The target is an antitoxin SocA-like Panacea domain-containing protein from Bacilli.

Target sequence: MKIEEARDWLLSKEAMTPKKLQKMLYYCYAWGLVFLNEEADALEHKLFEADFEAWVHGPVHRETYIQYKQYGFLKIPQVDTHDFSFSEEELDVLNQVYDVYGGYSANELESMTHQEEPWLEQRKGLEEYEGTDRVISDKSMFCYYVKQLA

Starting minibinder: SEELTREAREYGQKLRRAKKAGEITREEALLRLFNFFESRGVDLYSMNEDDEKAQAILEFYLEVLR

In silico complex, binder last:
Amino acid sequence: MKIEEARDWLLSKEAMTPKKLQKMLYYCYAWGLVFLNEEADALEHKLFEADFEAWVHGPVHRETYIQYKQYGFLKIPQVDTHDFSFSEEELDVLNQVYDVYGGYSANELESMTHQEEPWLEQRKGLEEYEGTDRVISDKSMFCYYVKQLA
Amino acid sequence: SEELTREAREYGQKLRRAKKAGEITREEALLRLFNFFESRGVDLYSMNEDDEKAQAILEFYLEVLR
Repeated sequence: MKIEEARDWLLSKEAMTPKKLQKMLYYCYAWGLVFLNEEADALEHKLFEADFEAWVHGPVHRETYIQYKQYGFLKIPQVDTHDFSFSEEELDVLNQVYDVYGGYSANELESMTHQEEPWLEQRKGLEEYEGTDRVISDKSMFCYYVKQLA
Repeated sequence: SEELTREAREYGQKLRRAKKAGEITREEALLRLFNFFESRGVDLYSMNEDDEKAQAILEFYLEVLR
């Protein structure tokens, strides 16, 4: 699928702030790596193509940030309906991520990403408030989140 | 601070009048308010909606967009 389709699916579930949307998209992508692949060295299947940068307030897809930045901390309106053509596997990833993470606030999700190696790895050597455009590693995401299936 | 509050109130009144006159849309007013605060060092994206400061800004937005 495309990231815009995952975005619209998430917004079909609820109105949410730009920060919450970013964290939910991140977890969809990261768990997509885990559910659609078997090995960290062969991540051939992705839910969608996207780079997530390790910003101060957690992982961010830059193009999506630019698209919704006018909302600030306000909620982006819920979308009403859509025609989605997801495979069963893709929809299973989306549903599982939403079931686990969808009940958290934007700040709770941000706090969770701050404690996780994929984001922390890209913050190495930076001050707490220092911005960066370093991209969070797919391998790091797979290696970290696959352990959470225990 | 007091200076930011005064500037915001003046700018907000201008935007509200322009919006009611049909000169700008609701979305344009949102973007202009975002740019106003961001250019003055207020990071709206990062704010916790439960914070007292965020609630004050929300009430201001609702007033402007009403």

All structures and binding effects here were computed rather than measured, so read them as predictions.

Round 1 tried E49->L in a binder loop, where the glutamate only grazed the target's T17 and F73. Predicted affinity fell, and the variant could not be placed on the target with confidence. Such faint contacts don't explain the result, though trading a charge for a hydrophobic group may have disturbed the loop.

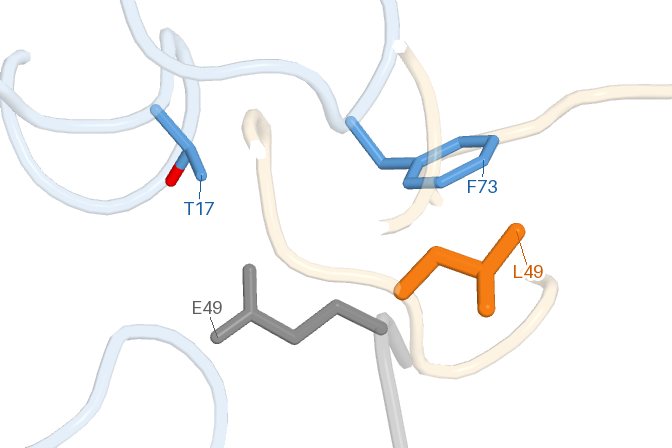
E49->L overlaid on the earlier pose near target T17 and F73, with the old side chain gray, the new one orange and target residues blue. Each close-up shows one of several predicted models, with close polar atoms joined by dashes; the description keeps to bonds found in a majority of the models.

Round 2 combined L31->I + L44->V. L31, in the binder's second helix, rested against target Q70. In the loop, L44 packed against target G72 and F73 and formed a backbone-to-backbone hydrogen bond with F73. The pair ranked lower than the parent sequence, with no reliable pose. Both replacements branch at the beta carbon, crowding the backbone, so hydrophobicity alone was probably not enough at one or both sites.

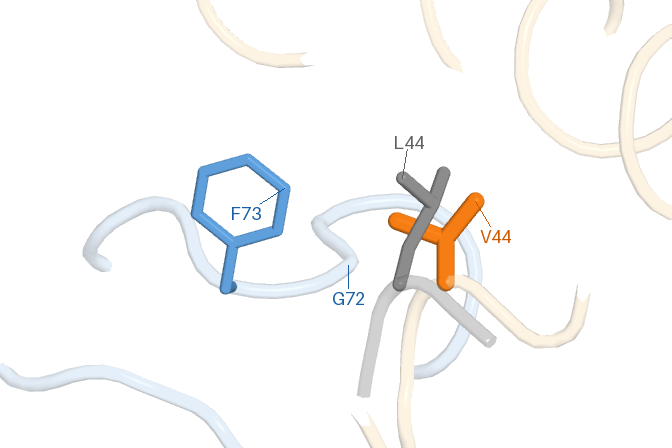
L44->V beside target G72 and F73.

In round 3, L30->I + L58->V changed a second-helix leucine lying against target Q70 and Y71 and a third-helix leucine touching F73. Predicted affinity decreased, and the binding mode became uncertain. Beta-branched residues suit helices less well than leucine, and valine also has less reach. Either could have mattered.

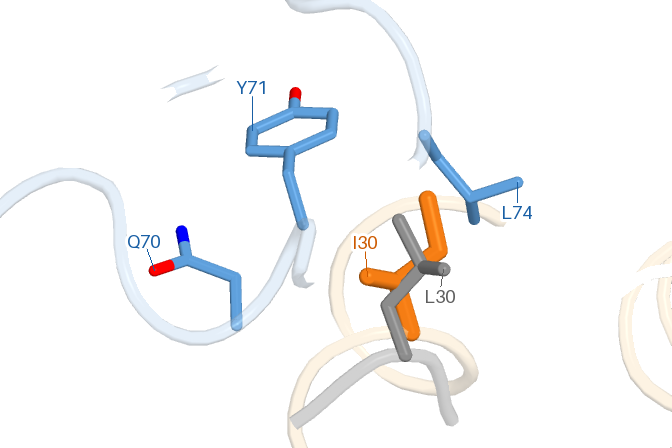
L30->I with target Q70, Y71 and L74.

Round 4 made Y45->W + N48->H in the loop. Y45 sat among the target's P18, K19 and Y65 and hydrogen-bonded to K23, while N48 only brushed N107. These mutations were expected to hurt, and no convincing complex emerged. Tryptophan may be too broad for the space around the tyrosine, but the histidine could share the blame.

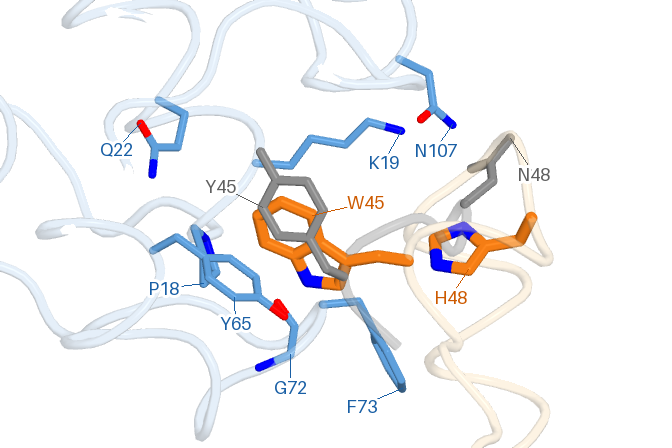
Y45->W + N48->H near target P18, K19, Y65 and N107.

Round 5 tested L58->M + Y61->I in the third helix, where L58 contacted target F73 and Y61 contacted L74. Predicted affinity was essentially unchanged, so the starting design remained the parent sequence. M58 reached both F73 and L74, whereas I61 hardly met L74. The long, flexible methionine may have made up for the missing ring, or both changes may simply have been tolerated.

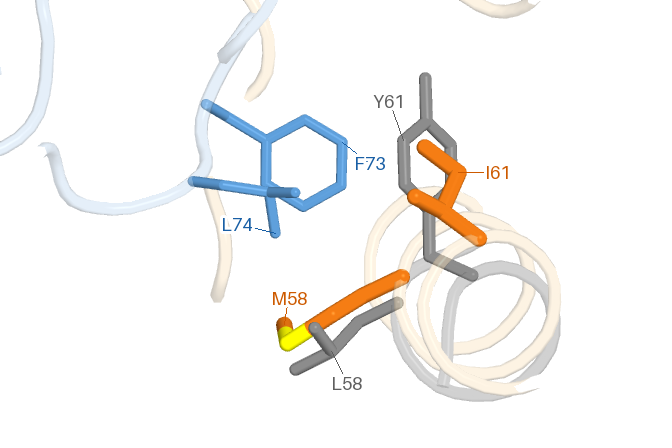
L58->M + Y61->I against target F73 and L74.

Round 6 paired E38->D + Y45->F. E38, in the second helix, had no lasting contact with the target, and Y45 still had its packing on target P18, K19 and Y65 and its hydrogen bond to K23. Predicted affinity rose, and this became the parent sequence.

D38 also stayed clear of the target. F45 gave up the hydrogen bond but kept the packing and extended it to target Q22 and V60. Burying a hydroxyl costs its interactions with water, so a plain ring may settle more comfortably here. That makes F45 the likelier contributor, although it was not tested alone.

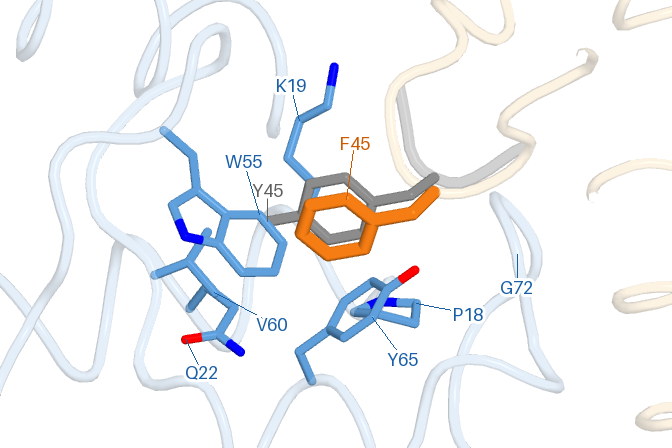
Y45->F among target P18, K19, Q22, V60 and Y65.

Round 7 brought E27->K + F34->W to the second helix. E27 hydrogen-bonded to target Y71, and F34 lay across K69, Q70 and G72. This variant ranked worse. K27 lost the hydrogen bond and made only glancing contact with Q70. W34 kept K69 and Q70 and hydrogen-bonded to the K69 backbone, but no longer touched G72. Lysine cannot accept a hydrogen bond as glutamate can, and the new indole bond apparently did not cover the losses.

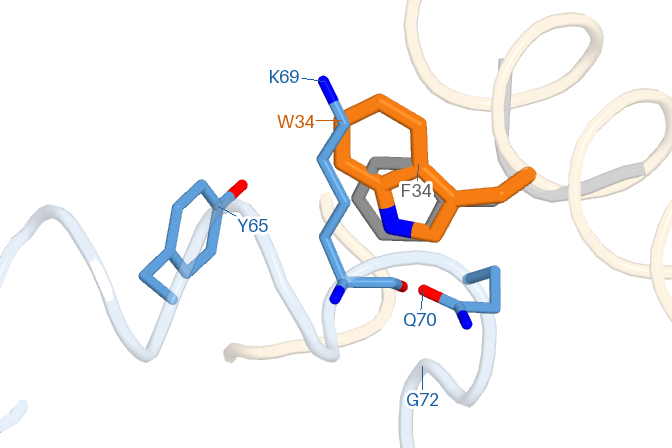
F34->W beside target Y65, K69, Q70 and G72.

The mutations in round 8 were F45->N + N48->R. F45 filled the space among target P18, K19, Q22, V60 and Y65, and in this parent N48 packed against and hydrogen-bonded to N107. Predicted affinity dropped.

Of the ring's partners, N45 kept only Y65, adding a hydrogen bond to the target's K69 backbone. R48 left N107 and skimmed F73. Binder F34 and L44 both lost G72, and L44 lost its backbone bond to F73, although binder E49 and L62 picked up F73 and L74, respectively. Removing the ring probably let the loop slip out of position.

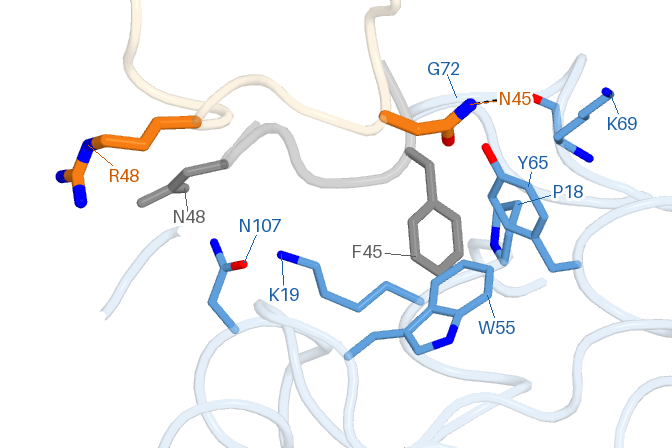
F45->N + N48->R with target P18, K19, Y65, K69 and N107.

Round 9 used F34->M + N48->S, replacing the ring on target K69, Q70 and G72 and the amide bonded to N107. It ranked below the parent sequence. M34 moved over to Q70 and Y71, and S48 scarcely reached F73 or N107. Binder D38 gained packing and a salt bridge with target K69, but binder E27 lost Y71 and L30 lost both Q70 and Y71. The second helix seems to have shifted, perhaps because a flexible chain positions it less firmly than a flat ring.

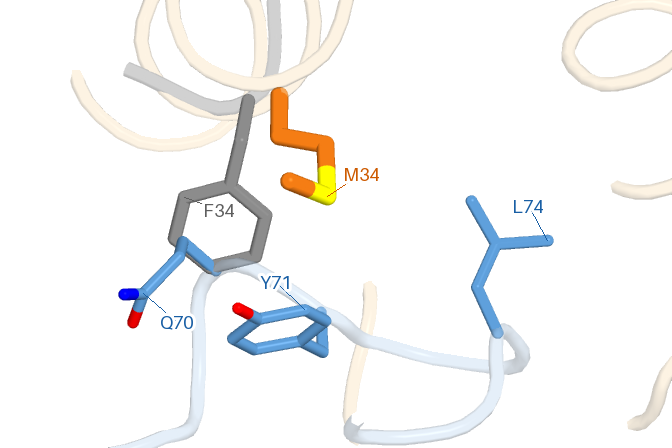
F34->M near target Q70, Y71 and L74, with the old binder overlaid on the new pose.

Round 10 made the single mutation M47->S at a loop residue that leaned on target F73. Predicted affinity fell sharply, leaving no trustworthy pose. With nothing else changed, this was direct evidence that the position mattered. Methionine can mold itself around an aromatic ring, while serine is probably too short and polar to cover it.

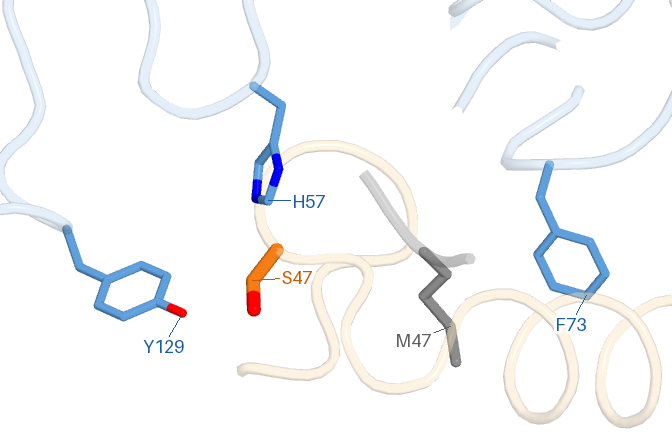
M47->S overlaid on the earlier pose, with target H57, F73 and Y129.

In round 11, F34->E + S46->E put acids at two contact sites. F34 covered target K69, Q70 and G72, while the loop residue S46 touched H57 and hydrogen-bonded to K19 through its backbone. The combination was expected to hurt badly, and its placement was unresolved. Nearby target lysines might seem to invite glutamate, but the change removed a packing ring at 34 and may have crowded the loop at 46.

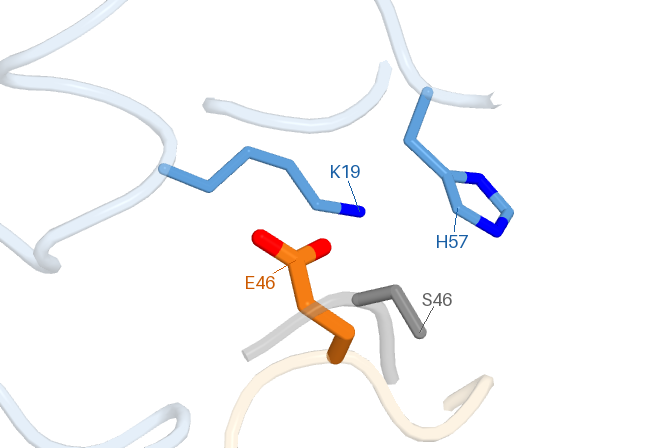
S46->E overlaid on the earlier pose beside target K19 and H57.

Round 12 tried L31->M + F34->Y. In this parent, both binder residues packed against target K69 and Q70, and F34 also met G72. The variant ranked far lower, without a dependable pose. Both substitutions are usually mild, so this patch may be sensitive to exact shape, with little room for a hydroxyl or a longer chain. Their effects could not be separated.

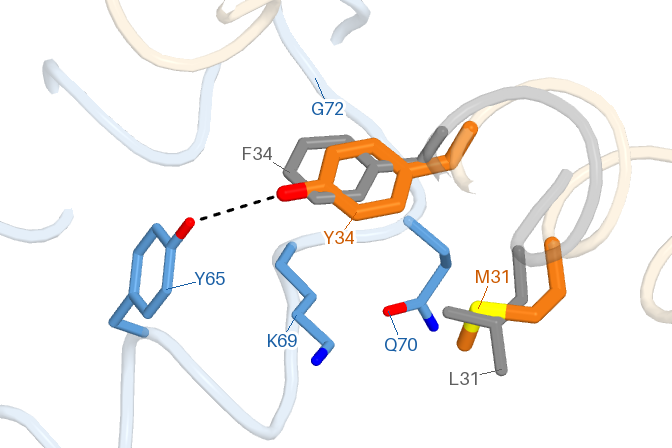
F34->Y + L31->M near target Y65, K69, Q70 and G72.

Round 13 changed loop neighbors with L44->D + F45->I. L44 held target G72 and F73 through packing and its backbone bond to F73, and F45 occupied the site lined by P18, K19, Q22, V60 and Y65. Predicted affinity decreased steeply, and no clear binding mode remained. Aspartate likely put a charge where nonpolar cover was needed, and isoleucine lacks the reach and flat face of the ring.

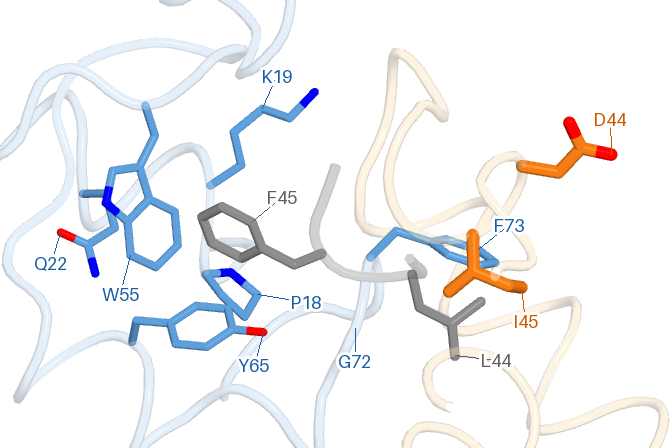
F45->I + L44->D overlaid on the earlier pose, with target P18, K19, Y65, G72 and F73.

For round 14, L31->T + N48->S altered the leucine on target K69 and Q70 and the asparagine bonded to N107. The result ranked much worse and could not be positioned reliably. N48->S had also appeared in the milder setback of round 9, which casts suspicion on T31 without isolating it. Threonine is small, polar and beta-branched, plausibly a poor match for the carbon stretches of those target side chains.

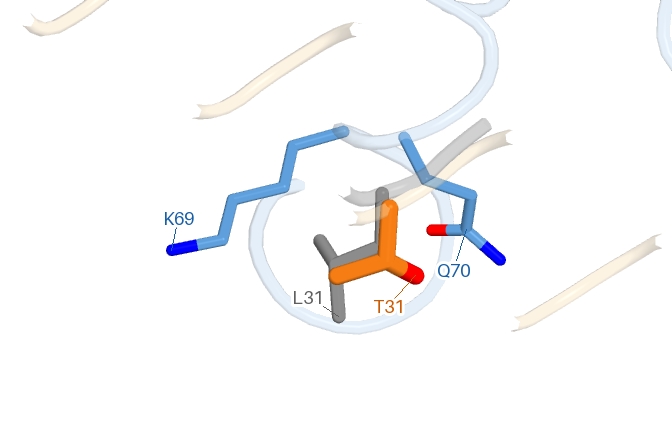
L31->T next to target K69 and Q70.

Round 15 joined L44->V + L58->H. Both leucines touched target F73, with L44 also supplying the G72 contact and the backbone bond. Predicted affinity suffered a large fall, and the pose was again in doubt. Shortening one leucine and making the other polar probably stripped cover from F73. Position 58 had accepted methionine, so it may need a fairly long, nonpolar side chain more than leucine itself.

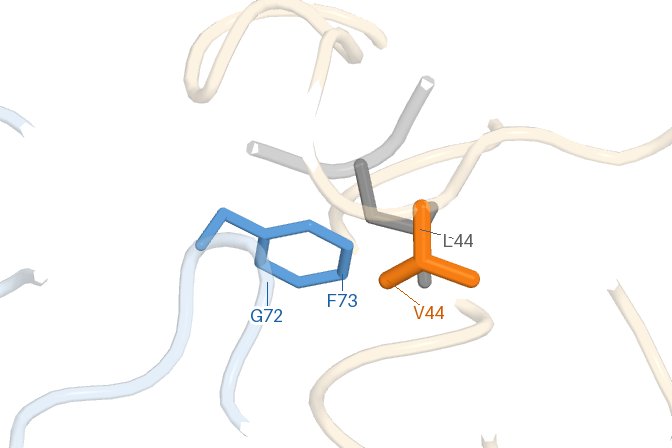
L44->V against target G72 and F73.

Round 16 introduced S39->A + S46->G. S39, in the second helix, had no persistent target contact, while S46 touched target H57 and bonded to K19 through its backbone. Predicted affinity increased, and both mutations were carried forward.

A39 remained off the interface. G46 kept the K19 bond, which needs no side chain, and gave up H57. That histidine instead gained a hydrogen bond from binder D43 and packing from F45. Glycine may have made room for the loop to settle closer, which would also fit the poor showing of glutamate here. Alanine might have helped separately by stabilizing its helix.

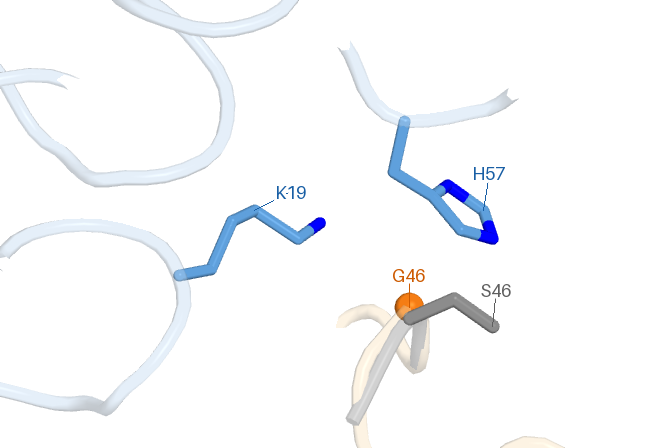
S46->G beside target K19 and H57.

Round 17 tested G12->S in the binder's first helix, where the glycine made no steady contact with the target. The variant ranked higher and became the parent sequence. S12 made no steady contact either, but binder L31 packed against target K69 again, as it had in an earlier parent. The contacts offer little explanation. Replacing a flexible glycine may have steadied the helical bundle.

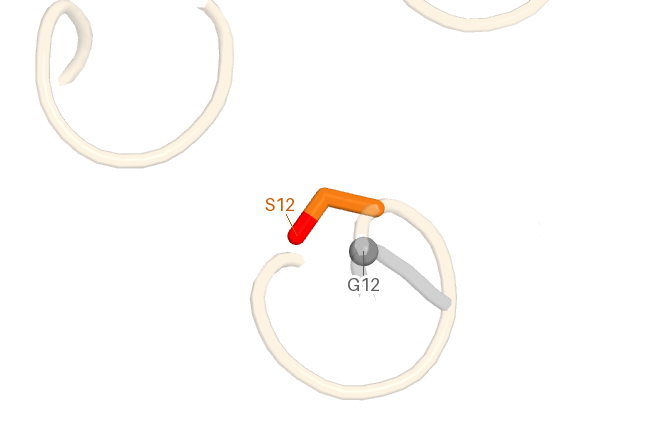
G12->S, with no target residue close enough to be drawn.

The best design overall carried G12->S + E38->D + S39->A + Y45->F + S46->G. It ranked far better than the start, and its predicted interface was confident.

Best sequence: SEELTREAREYSQKLRRAKKAGEITREEALLRLFNFFDARGVDLFGMNEDDEKAQAILEFYLEVLR

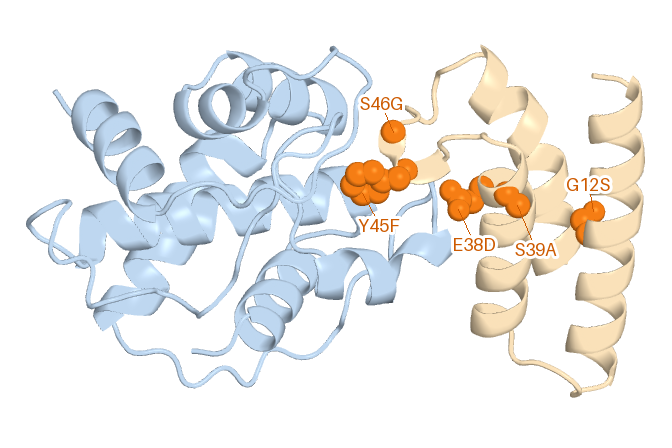
The final complex, with the target pale blue, the binder pale orange and the side chains that differ from the start as orange spheres.

For this target, the predictions favor nonpolar cover around its F73, supplied by binder L44, M47, A54, I57 and L58, with Y61 on the neighboring L74. M47 has the clearest individual support. Leucine is preferred at 44, along with its backbone bond to F73, while 58 appears to allow leucine or methionine.

In the loop, they favor phenylalanine at 45, set among the target's P18, K19, Q22, H57, V60 and Y65. Next to it, glycine at 46 keeps the backbone bond to K19, with binder D43 bonding to H57 and N48 resting on N107. Along the second helix, the preferred set is L30, L31 and F34 against the target's K69 to Y71, with E27 hydrogen-bonding to Q70 and Y71.

The predictions argue against shortened, beta-branched or polar replacements at the main packing sites, enlarged rings at 34 or 45, and acids at 34, 44 or 46, though most of that evidence came from paired mutations. New hydrogen bonds and salt bridges did not rescue variants that lost packing. Small changes away from the interface, like serine at 12, are worth exploring once those contacts are in place.